# Fitting a nanobody to a helix and a strand edge

How does one protein surface cover greasy side chains while also satisfying the polar groups beside them? That is the problem posed by this site on a LytTR family transcriptional regulator from *Eubacterium ventriosum*, where a helix bearing leucines, methionines and charged residues lies next to a strand edge. All structures and binding effects here come from computational prediction, not from measurement.

The target, possibly one domain of the protein: MLELKDGRKIIINSIVYTTFSGHYVTIFMSDGEQIQTRSTQKDFEKMMESFGQLIPSFKGVMVNLEQVDGIEEDRFRMKDGEFVPISRRKYGEVKKQYTDFLMKKLMEKEET

The starting nanobody: EVQLVESGGGLVQAGGSLRLSCVASGIPVNELSLAWYRQPPGNERDWVATIVGDRIYYADSVKGRFTVSRDNAKNTLYLQMNSLEPEDTATYYCWDLVSNIWGQGTLVTVSS

Structure prediction before any mutation:
């Protein structure tokens, strides 16, 4: 659960991806809503990475791995039909992060 | 785009052995993260084994009986199934974790 400065609470799994511009983060929600909040890019990215499911994919872009349906070439294909870019320079690193995430989920499911 | 085609299924008596093949195209098999799943008649797909890099993981129900290997020259992933039991009866699928692409499956029937 993420609490915004205006007191709104949002479910982390409902975030599809985020973009950063100037002093604002735009949060794209799975229901199509866009939420903007004031934050530094560094602080927001650190917070999002601590949840273990959002990672940087492109300059100023974070993707929620729980909302990914797969990788198609150099983009994340999202469950809601959106495509989120992956930096060509960081493609190998991002692909590894996604594979590690999938393996973690698989192993957790098998233990239950 | 990755394409996966399974083969090698058939009818086998309990205690027997069978080797399944998953032929990959589009990307070298040693660069793929691949899994075997199986769907028993009337049931959901169950995880069997996964290979990521040089690491291989097995479901508890198949450890010691099933072995995964690759043949890079044939671009093929194998599942060697030994000491087969009637409970191993299922359609076996090959799955690419990253692209979320599934093969069409190959039927294995183990008779008592």
């Amino acid at each position: 659960m993420l609490e915004l400065k205006d007191g709104r609470k949002i479910i982390i799994n409902s975030i599809v991806y985020t973009t950063f511009s100037g002093h604002y983060v735009t949060i794209f929600m799975s229901d199509g809503e866009q939420i903007q909040t004031r934050s530094t890019q560094k602080d927001f990215e650190k917070m999002m990475e601590s949840f273990g499911q959002l990672i940087p994919s492109f300059k100023g872009v974070m993707v929620n791995l729980e909302q990914v349906d797969g990788i198609e070439e150099d983009r994340f294909r999202m469950k809601d039909g959106e495509f989120v870019p992956i930096s060509r320079r960081k493609y190998g690193e991002v692909k590894k992060q996604y594979t590690d995430f999938l393996m973690k989920k698989l192993m957790e499911k098998e233990e239950t | 785009e990755v394409q996966l085609v399974e083969s090698g299924g058939g009818l086998v008596q309990a205690g027997g052995s069978l080797r399944l093949s998953c032929v990959a195209s589009g990307i070298p098999v040693n660069e793929l993260s691949l899994a075997w799943y199986r769907q028993p008649p009337g049931n959901e797909r169950d995880w069997v084994a996964t290979i990521v890099g040089d690491r291989i993981y097995y479901a508890d129900s198949v450890k010691g009986r099933f072995t995964v290997s690759r043949d890079n020259a044939k671009n093929t992933l194998y599942l060697q199934m030994n000491s087969l039991e009637p409970e191993d009866t299922a359609t076996y699928y090959c799955w690419d974790l990253v692209s979320n692409i599934w093969g069409q499956g190959t039927l294995v029937t183990v008779s008592s």

Numbering is sequential along each chain, without an antibody scheme. Each round makes substitutions in the template, the best binder so far, and is compared with it.

At the start, the binder's framework Trp47 and its CDR2 residues Thr50, Val52 and Tyr57 rest on the target helix. Its CDR3 reaches both helix and strand through Leu97, Val98, Ser99 and Asn100.

## Round 1: Val98→Ser

With Val98→Ser, does the binder hold the target any differently? Yes, it is predicted to lose hold.

Valine packs against target Ile71 and Lys95 while its backbone hydrogen-bonds to that of Ile71. Serine keeps the bond and the Lys95 contact but loses the Ile71 packing, suggesting that a small hydroxyl replaces hydrocarbon poorly here.

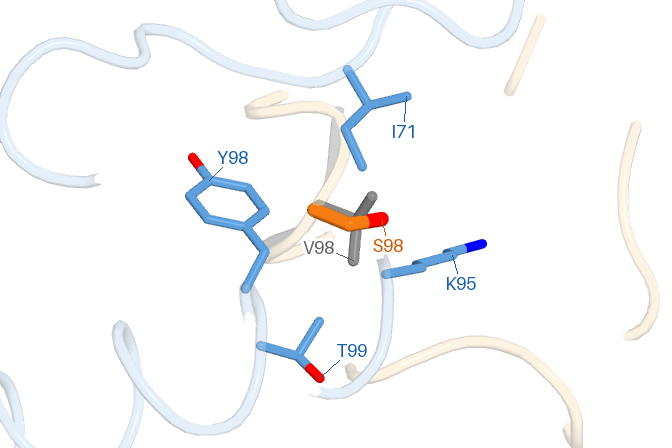
Val98→Ser near target Ile71 and Lys95, with the old side chain gray, the new one orange and target residues blue. These views use one predicted model apiece and draw its polar contacts as dashes; the text counts only contacts that most of the models share.

## Round 2: Val52→Ser/Leu97→Trp

What is the expected effect of Val52→Ser/Leu97→Trp? It is expected to diminish binding sharply.

In the template, Val52 covers target Thr99 and Met103, and Leu97 covers target Leu102 and Met103. The variant has no reliable docked position. Lost hydrophobic surface or an oversized ring could be responsible.

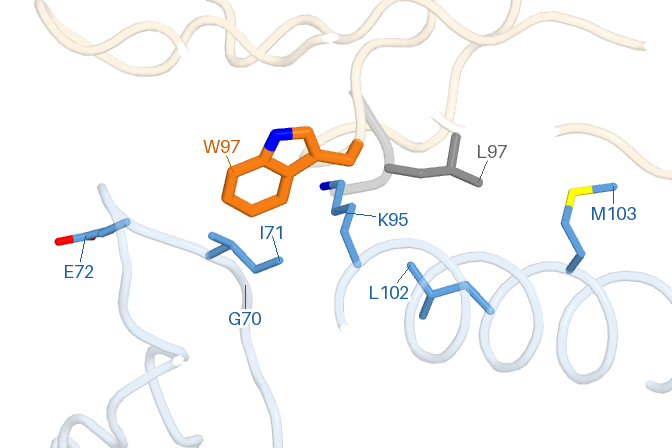
Leu97→Trp with target Ile71, Lys95, Leu102 and Met103.

## Round 3: Asn100→Ser

After Asn100→Ser, how well does the nanobody bind? Probably far less well, by prediction.

Asparagine hydrogen-bonds to both the backbone and side chain of target Asp69. Serine only grazes Asp69 and neighboring Arg77, presumably lacking the amide's reach.

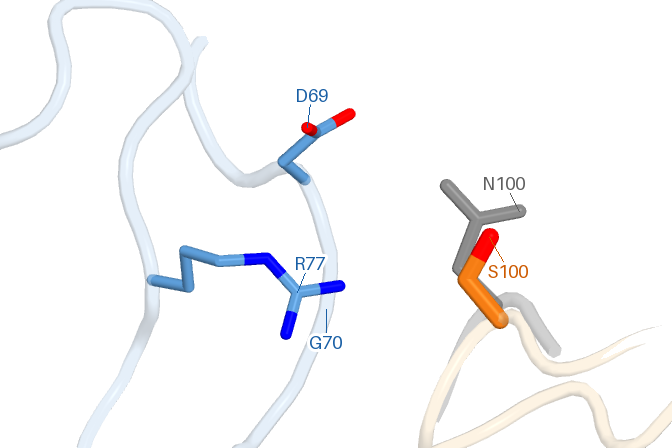
Asn100→Ser with target Asp69, Gly70 and Arg77.

## Round 4: Ser33→Gly/Val52→Ile

Does Ser33→Gly/Val52→Ile alter the grip? Yes, the modelled grip weakens.

Glycine gives up the faint contact of Ser33, in CDR1, with target Thr99. Isoleucine covers the same target residues as valine, while binder Leu97 leaves target Met103. Neither substitution can be blamed alone.

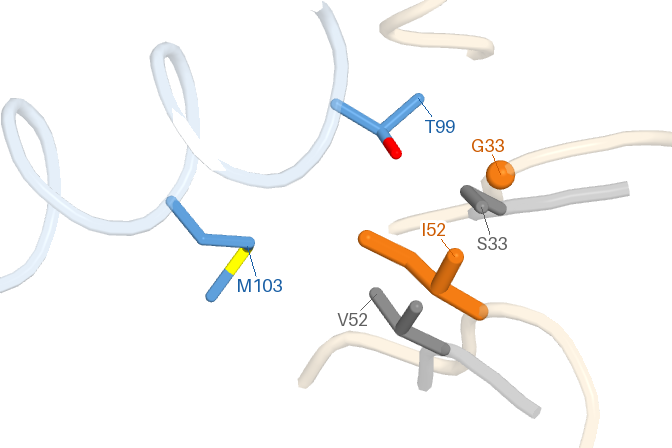
Ser33→Gly/Val52→Ile with target Thr99 and Met103.

## Round 5: Thr50→Phe/Ser99→Arg

What should Thr50→Phe/Ser99→Arg do? It is expected to enhance binding, and this variant becomes the template.

Threonine reaches only target Met103, whereas phenylalanine spans Met103, Leu106 and Met107, flexible hydrophobic side chains that suit a broad ring. Arg99 keeps serine's backbone hydrogen bond to target Arg77. Nearby, binder Trp95 replaces Trp47 on target Leu106, and binder Leu97 trades target Met103 for Thr99. The ring is the likelier source of the gain, though it is not tested alone.

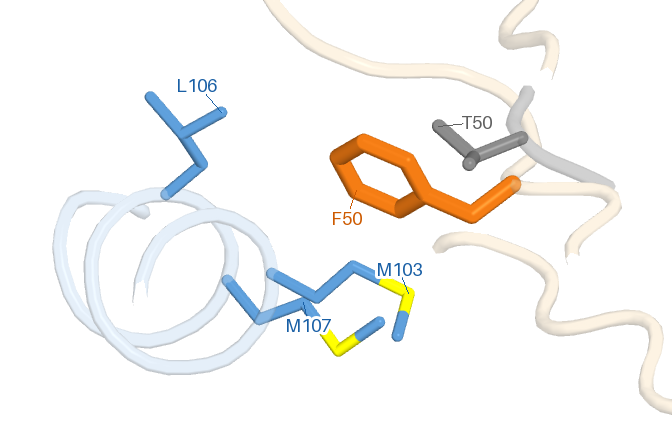
Thr50→Phe with target Met103, Leu106 and Met107.

## Round 6: Leu97→Ile/Val98→Asn

How well does the Leu97→Ile/Val98→Asn variant bind? The prediction is much less well than before.

The template's leucine lies on target Thr99 and Leu102, and its valine on target Ile71 and Lys95. No trustworthy complex emerges for the variant. Reshaping one hydrophobic residue while making its neighbor polar may unsettle CDR3.

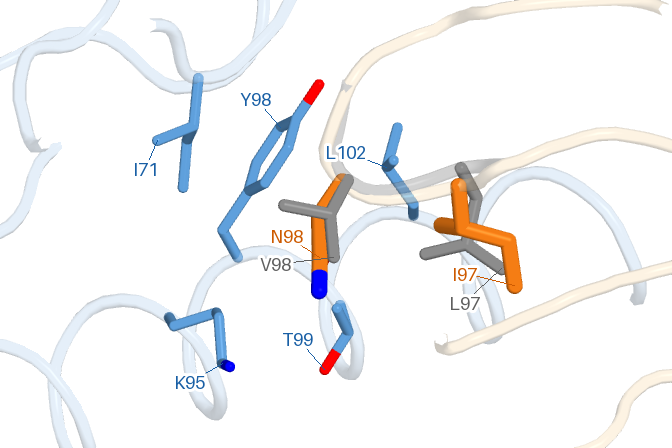
Leu97→Ile/Val98→Asn laid onto the template's pose, with target Ile71, Lys95, Thr99 and Leu102.

## Round 7: Leu97→Ile

Does Leu97→Ile alone change the hold? Yes, the computed hold is weaker.

Isoleucine keeps target Leu102 but loses Thr99, and binder Arg99 comes near the like charge of target Lys95. Since the two side chains are isomers, shape seems to matter. The milder loss suggests that Asn98 adds to the damage in round 6.

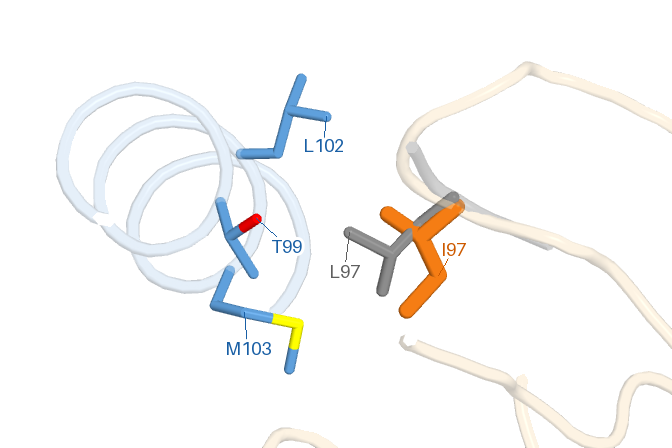
Leu97→Ile with target Thr99, Leu102 and Met103.

## Round 8: Leu97→Tyr

What effect is expected of Leu97→Tyr? Binding is expected to fall steeply.

Leucine's packing on target Thr99 and Leu102 gives way to an uncertain placement of the whole binder. A rigid, hydroxyl-tipped ring may not fit this space.

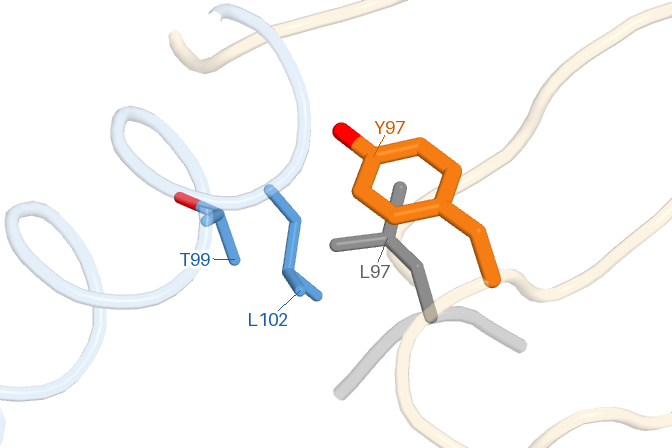
Leu97→Tyr with target Thr99 and Leu102.

## Round 9: Ser33→Ala/Tyr57→Glu

Where does Ser33→Ala/Tyr57→Glu leave binding? Probably far weaker, according to the prediction.

Tyr57 covers target Met103 and Met107; glutamate retains only Met107, and a carboxylate is a poor partner for methionine. Alanine loses serine's light touch on target Thr99, and CDR3 packing also thins. The two substitutions cannot be separated here.

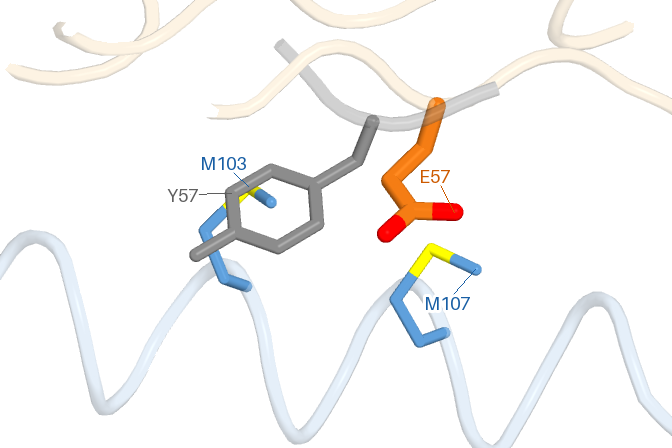
Tyr57→Glu with target Met103 and Met107.

## Round 10: Phe50→Val/Tyr57→Trp

Does the binder hold differently with Phe50→Val/Tyr57→Trp? Yes, it is predicted to hold less firmly.

Tryptophan covers the same two target methionines as tyrosine. Valine keeps Met103 but lets go of Leu106 and Met107, and binder Trp95 also leaves Leu106. The smaller residue at 50 is the plausible cause.

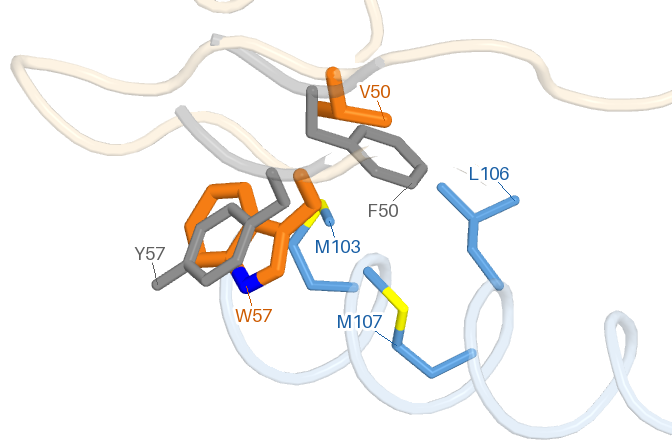
Phe50→Val/Tyr57→Trp with target Met103, Leu106 and Met107.

## Round 11: Ser33→Gly/Val98→Met

What is the likely effect of Ser33→Gly/Val98→Met? A large loss of binding is expected.

Glycine again has no lasting contact. Methionine keeps valine's contacts and adds target Tyr98 and Thr99, but binder Trp95 loses target Leu106 and binder Leu97 loses Thr99. The longer side chain may gain its contacts at its neighbors' expense, although glycine could contribute.

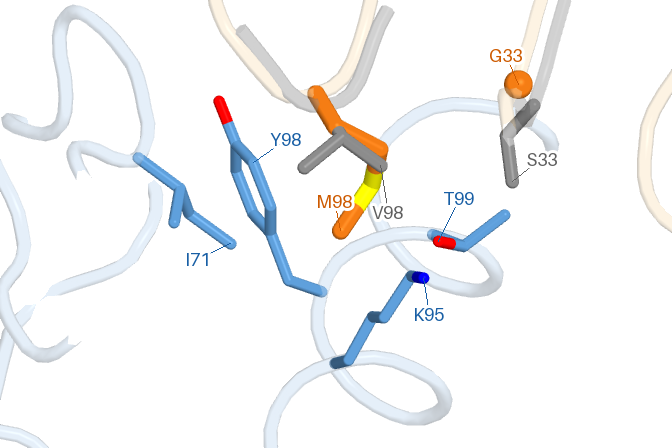
Ser33→Gly/Val98→Met with target Ile71, Lys95, Tyr98 and Thr99.

## Round 12: Phe50→Leu/Arg99→Gly

After Phe50→Leu/Arg99→Gly, how good is binding? It is modelled as poorer than before.

Leucine reaches only target Met103, and binder Trp95 and Leu97 lose their helix packing. The bond to target Arg77 survives in glycine, since it uses the backbone. This fits a need for a ring at 50, but added loop flexibility may also cost something.

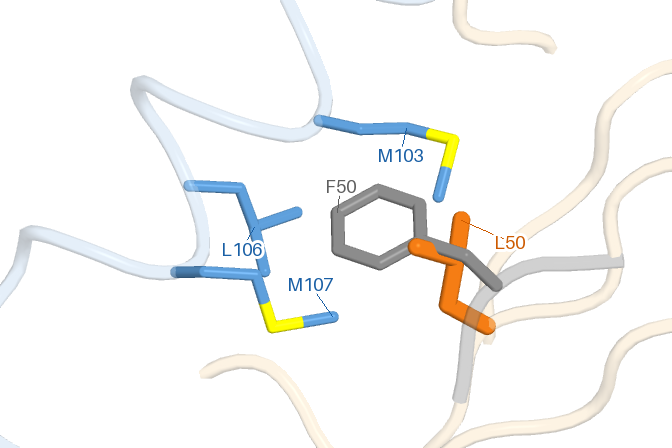
Phe50→Leu with target Met103, Leu106 and Met107.

## Round 13: Val52→Ile

Does Val52→Ile by itself affect the grip? Yes, the predicted grip is far weaker.

Valine sits on target Met103, but with one more carbon the binder finds no dependable pose. Isoleucine still docks in round 4, so Phe50 may now leave less room, though the backgrounds differ elsewhere too.

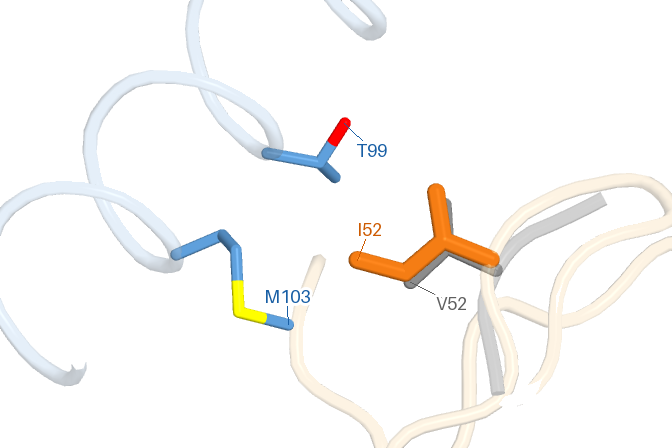
Val52→Ile with target Thr99 and Met103.

## Round 14: Tyr57→Lys

What should we expect from Tyr57→Lys? It is expected to diminish binding.

Lysine only brushes target Met103, and both it and binder Phe50 lose target Met107. Binder Arg55 gains a salt bridge to target Asp100, which apparently cannot repay the loss of aromatic cover.

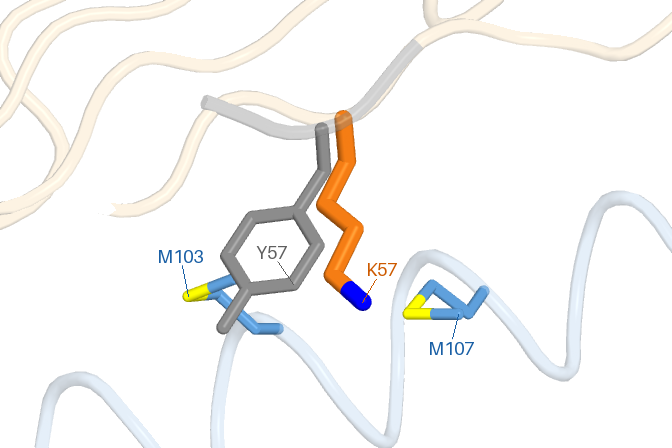
Tyr57→Lys with target Met103 and Met107.

## Round 15: Trp95→Leu

How well does the binder do after Trp95→Leu? Probably much less well, in the computed complex.

Tryptophan packs on target Leu106, whereas leucine makes no stable contact. Binder Leu97 also loses target Thr99 and Leu102, so the large ring may both reach the helix and brace CDR3.

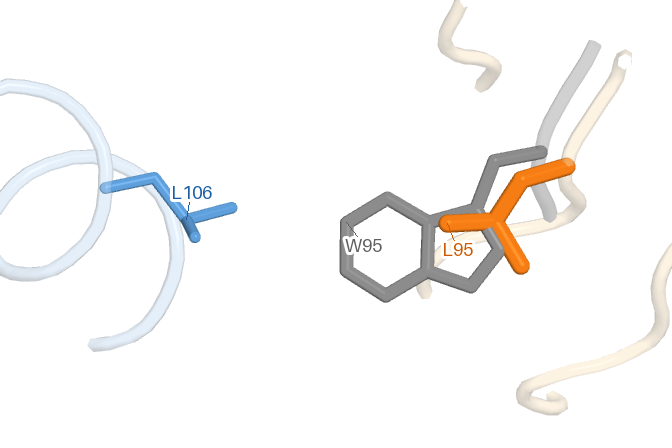
Trp95→Leu with target Leu106.

## Round 16: Val98→Leu

Is the hold any different with Val98→Leu? Yes, it is predicted to loosen.

The backbone bond to target Ile71 persists, but the side chain moves from Ile71 and Lys95 to target Tyr98 and Thr99. Binder Leu97 loses its packing. As with methionine, extra length seems to disturb the neighboring fit.

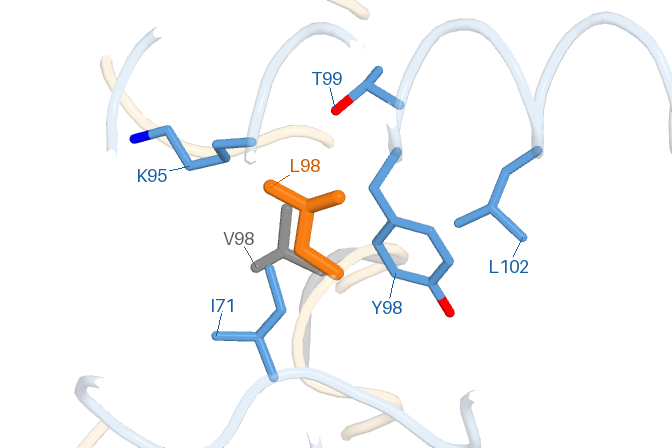
Val98→Leu with target Ile71, Lys95, Tyr98, Thr99 and Leu102.

## Round 17: Ser33→Asp

What is Ser33→Asp expected to do? It is expected to enhance binding, and the variant becomes the template.

Serine grazes target Thr99; aspartate grazes both Thr99 and Lys95. Binder Arg55 forms a salt bridge with target Asp100, while also nearing the positive Lys96. A negative charge near these lysines may help, but such light contacts do not fully explain the gain.

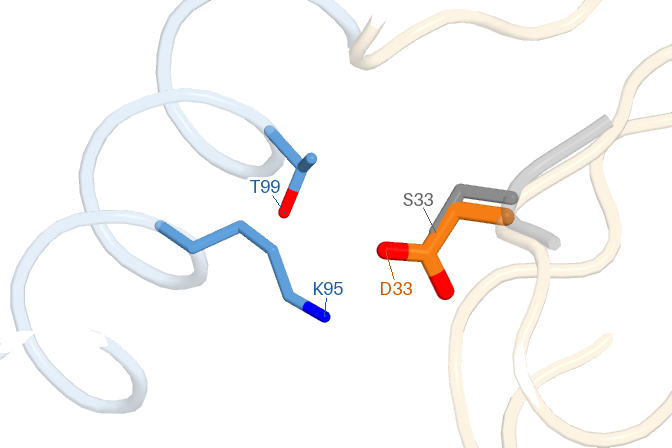
Ser33→Asp with target Lys95 and Thr99.

## Round 18: Trp95→Val/Leu97→Trp

How does binding fare after Trp95→Val/Leu97→Trp? It is predicted to be far worse.

Trp97 adds target Thr99 and Met103 to leucine's Leu102 contact. However, Val95 loses target Leu106, and binder Trp47 and Phe50 both lose target Met107. A ring at 97 appears unable to stand in for one at 95.

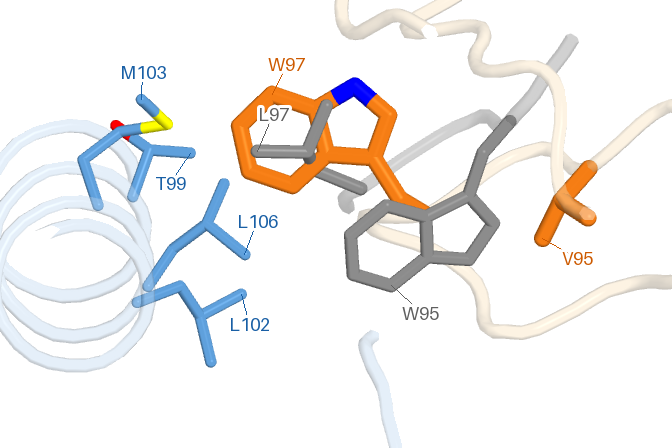
Trp95→Val/Leu97→Trp with target Thr99, Leu102, Met103 and Leu106.

## Round 19: Arg55→Ile/Trp95→Leu

Does Arg55→Ile/Trp95→Leu change the hold? Yes, the modelled hold drops greatly.

Ile55 gives up the salt bridge to target Asp100, Leu95 leaves target Leu106, and binder Trp47 and Phe50 slip off target Met107. Trp95→Leu alone causes a large loss in round 15, so the arginine's value remains unclear.

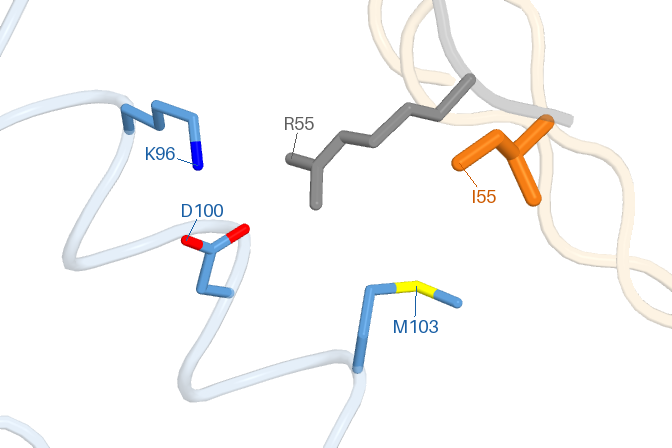
Arg55→Ile with target Lys96, Asp100 and Met103.

## The resulting design

The best design comes from round 17 and carries Ser33→Asp/Thr50→Phe/Ser99→Arg. It is predicted to bind better than the starting nanobody, with a confidently modelled interface.

Its sequence: EVQLVESGGGLVQAGGSLRLSCVASGIPVNELDLAWYRQPPGNERDWVAFIVGDRIYYADSVKGRFTVSRDNAKNTLYLQMNSLEPEDTATYYCWDLVRNIWGQGTLVTVSS

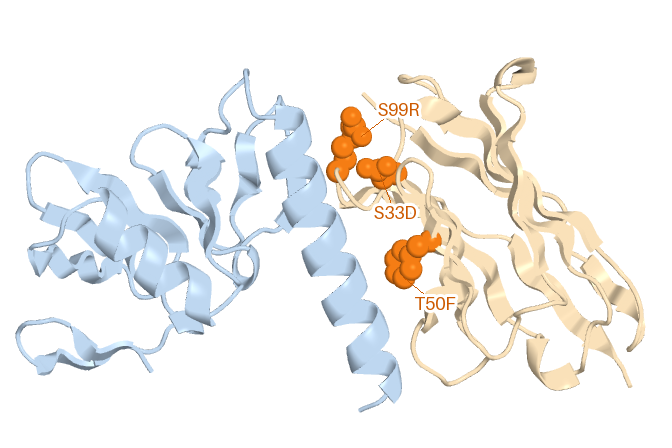
The final complex, with the target pale blue, the binder pale orange and side chains that differ from the start as orange spheres.

## What this target wants

On the helix, the predictions favor aromatic cover for target Met103, Leu106 and Met107, supplied by binder Trp47, Phe50, Tyr57 and Trp95. Between these rings and the strand, they favor closely sized aliphatic residues: binder Val52 on target Met103, Leu97 on Leu102, and Val98 on Ile71 and Lys95.

Along the strand, the favored design uses backbone hydrogen bonds from binder positions 98 and 99 to target Ile71 and Arg77, with the Asn100 amide engaging target Asp69. At the rim, it places binder Asp33 near target Lys95 and pairs binder Arg55 with target Asp100, although that bridge is never tested alone.

The predictions argue against shrinking the rings at binder positions 50 and 95, putting charge at 57, shortening Asn100, or changing the size or branching at 52, 97 and 98. A bigger side chain that touches more of the target can still be predicted to bind worse when its neighbors lose their packing.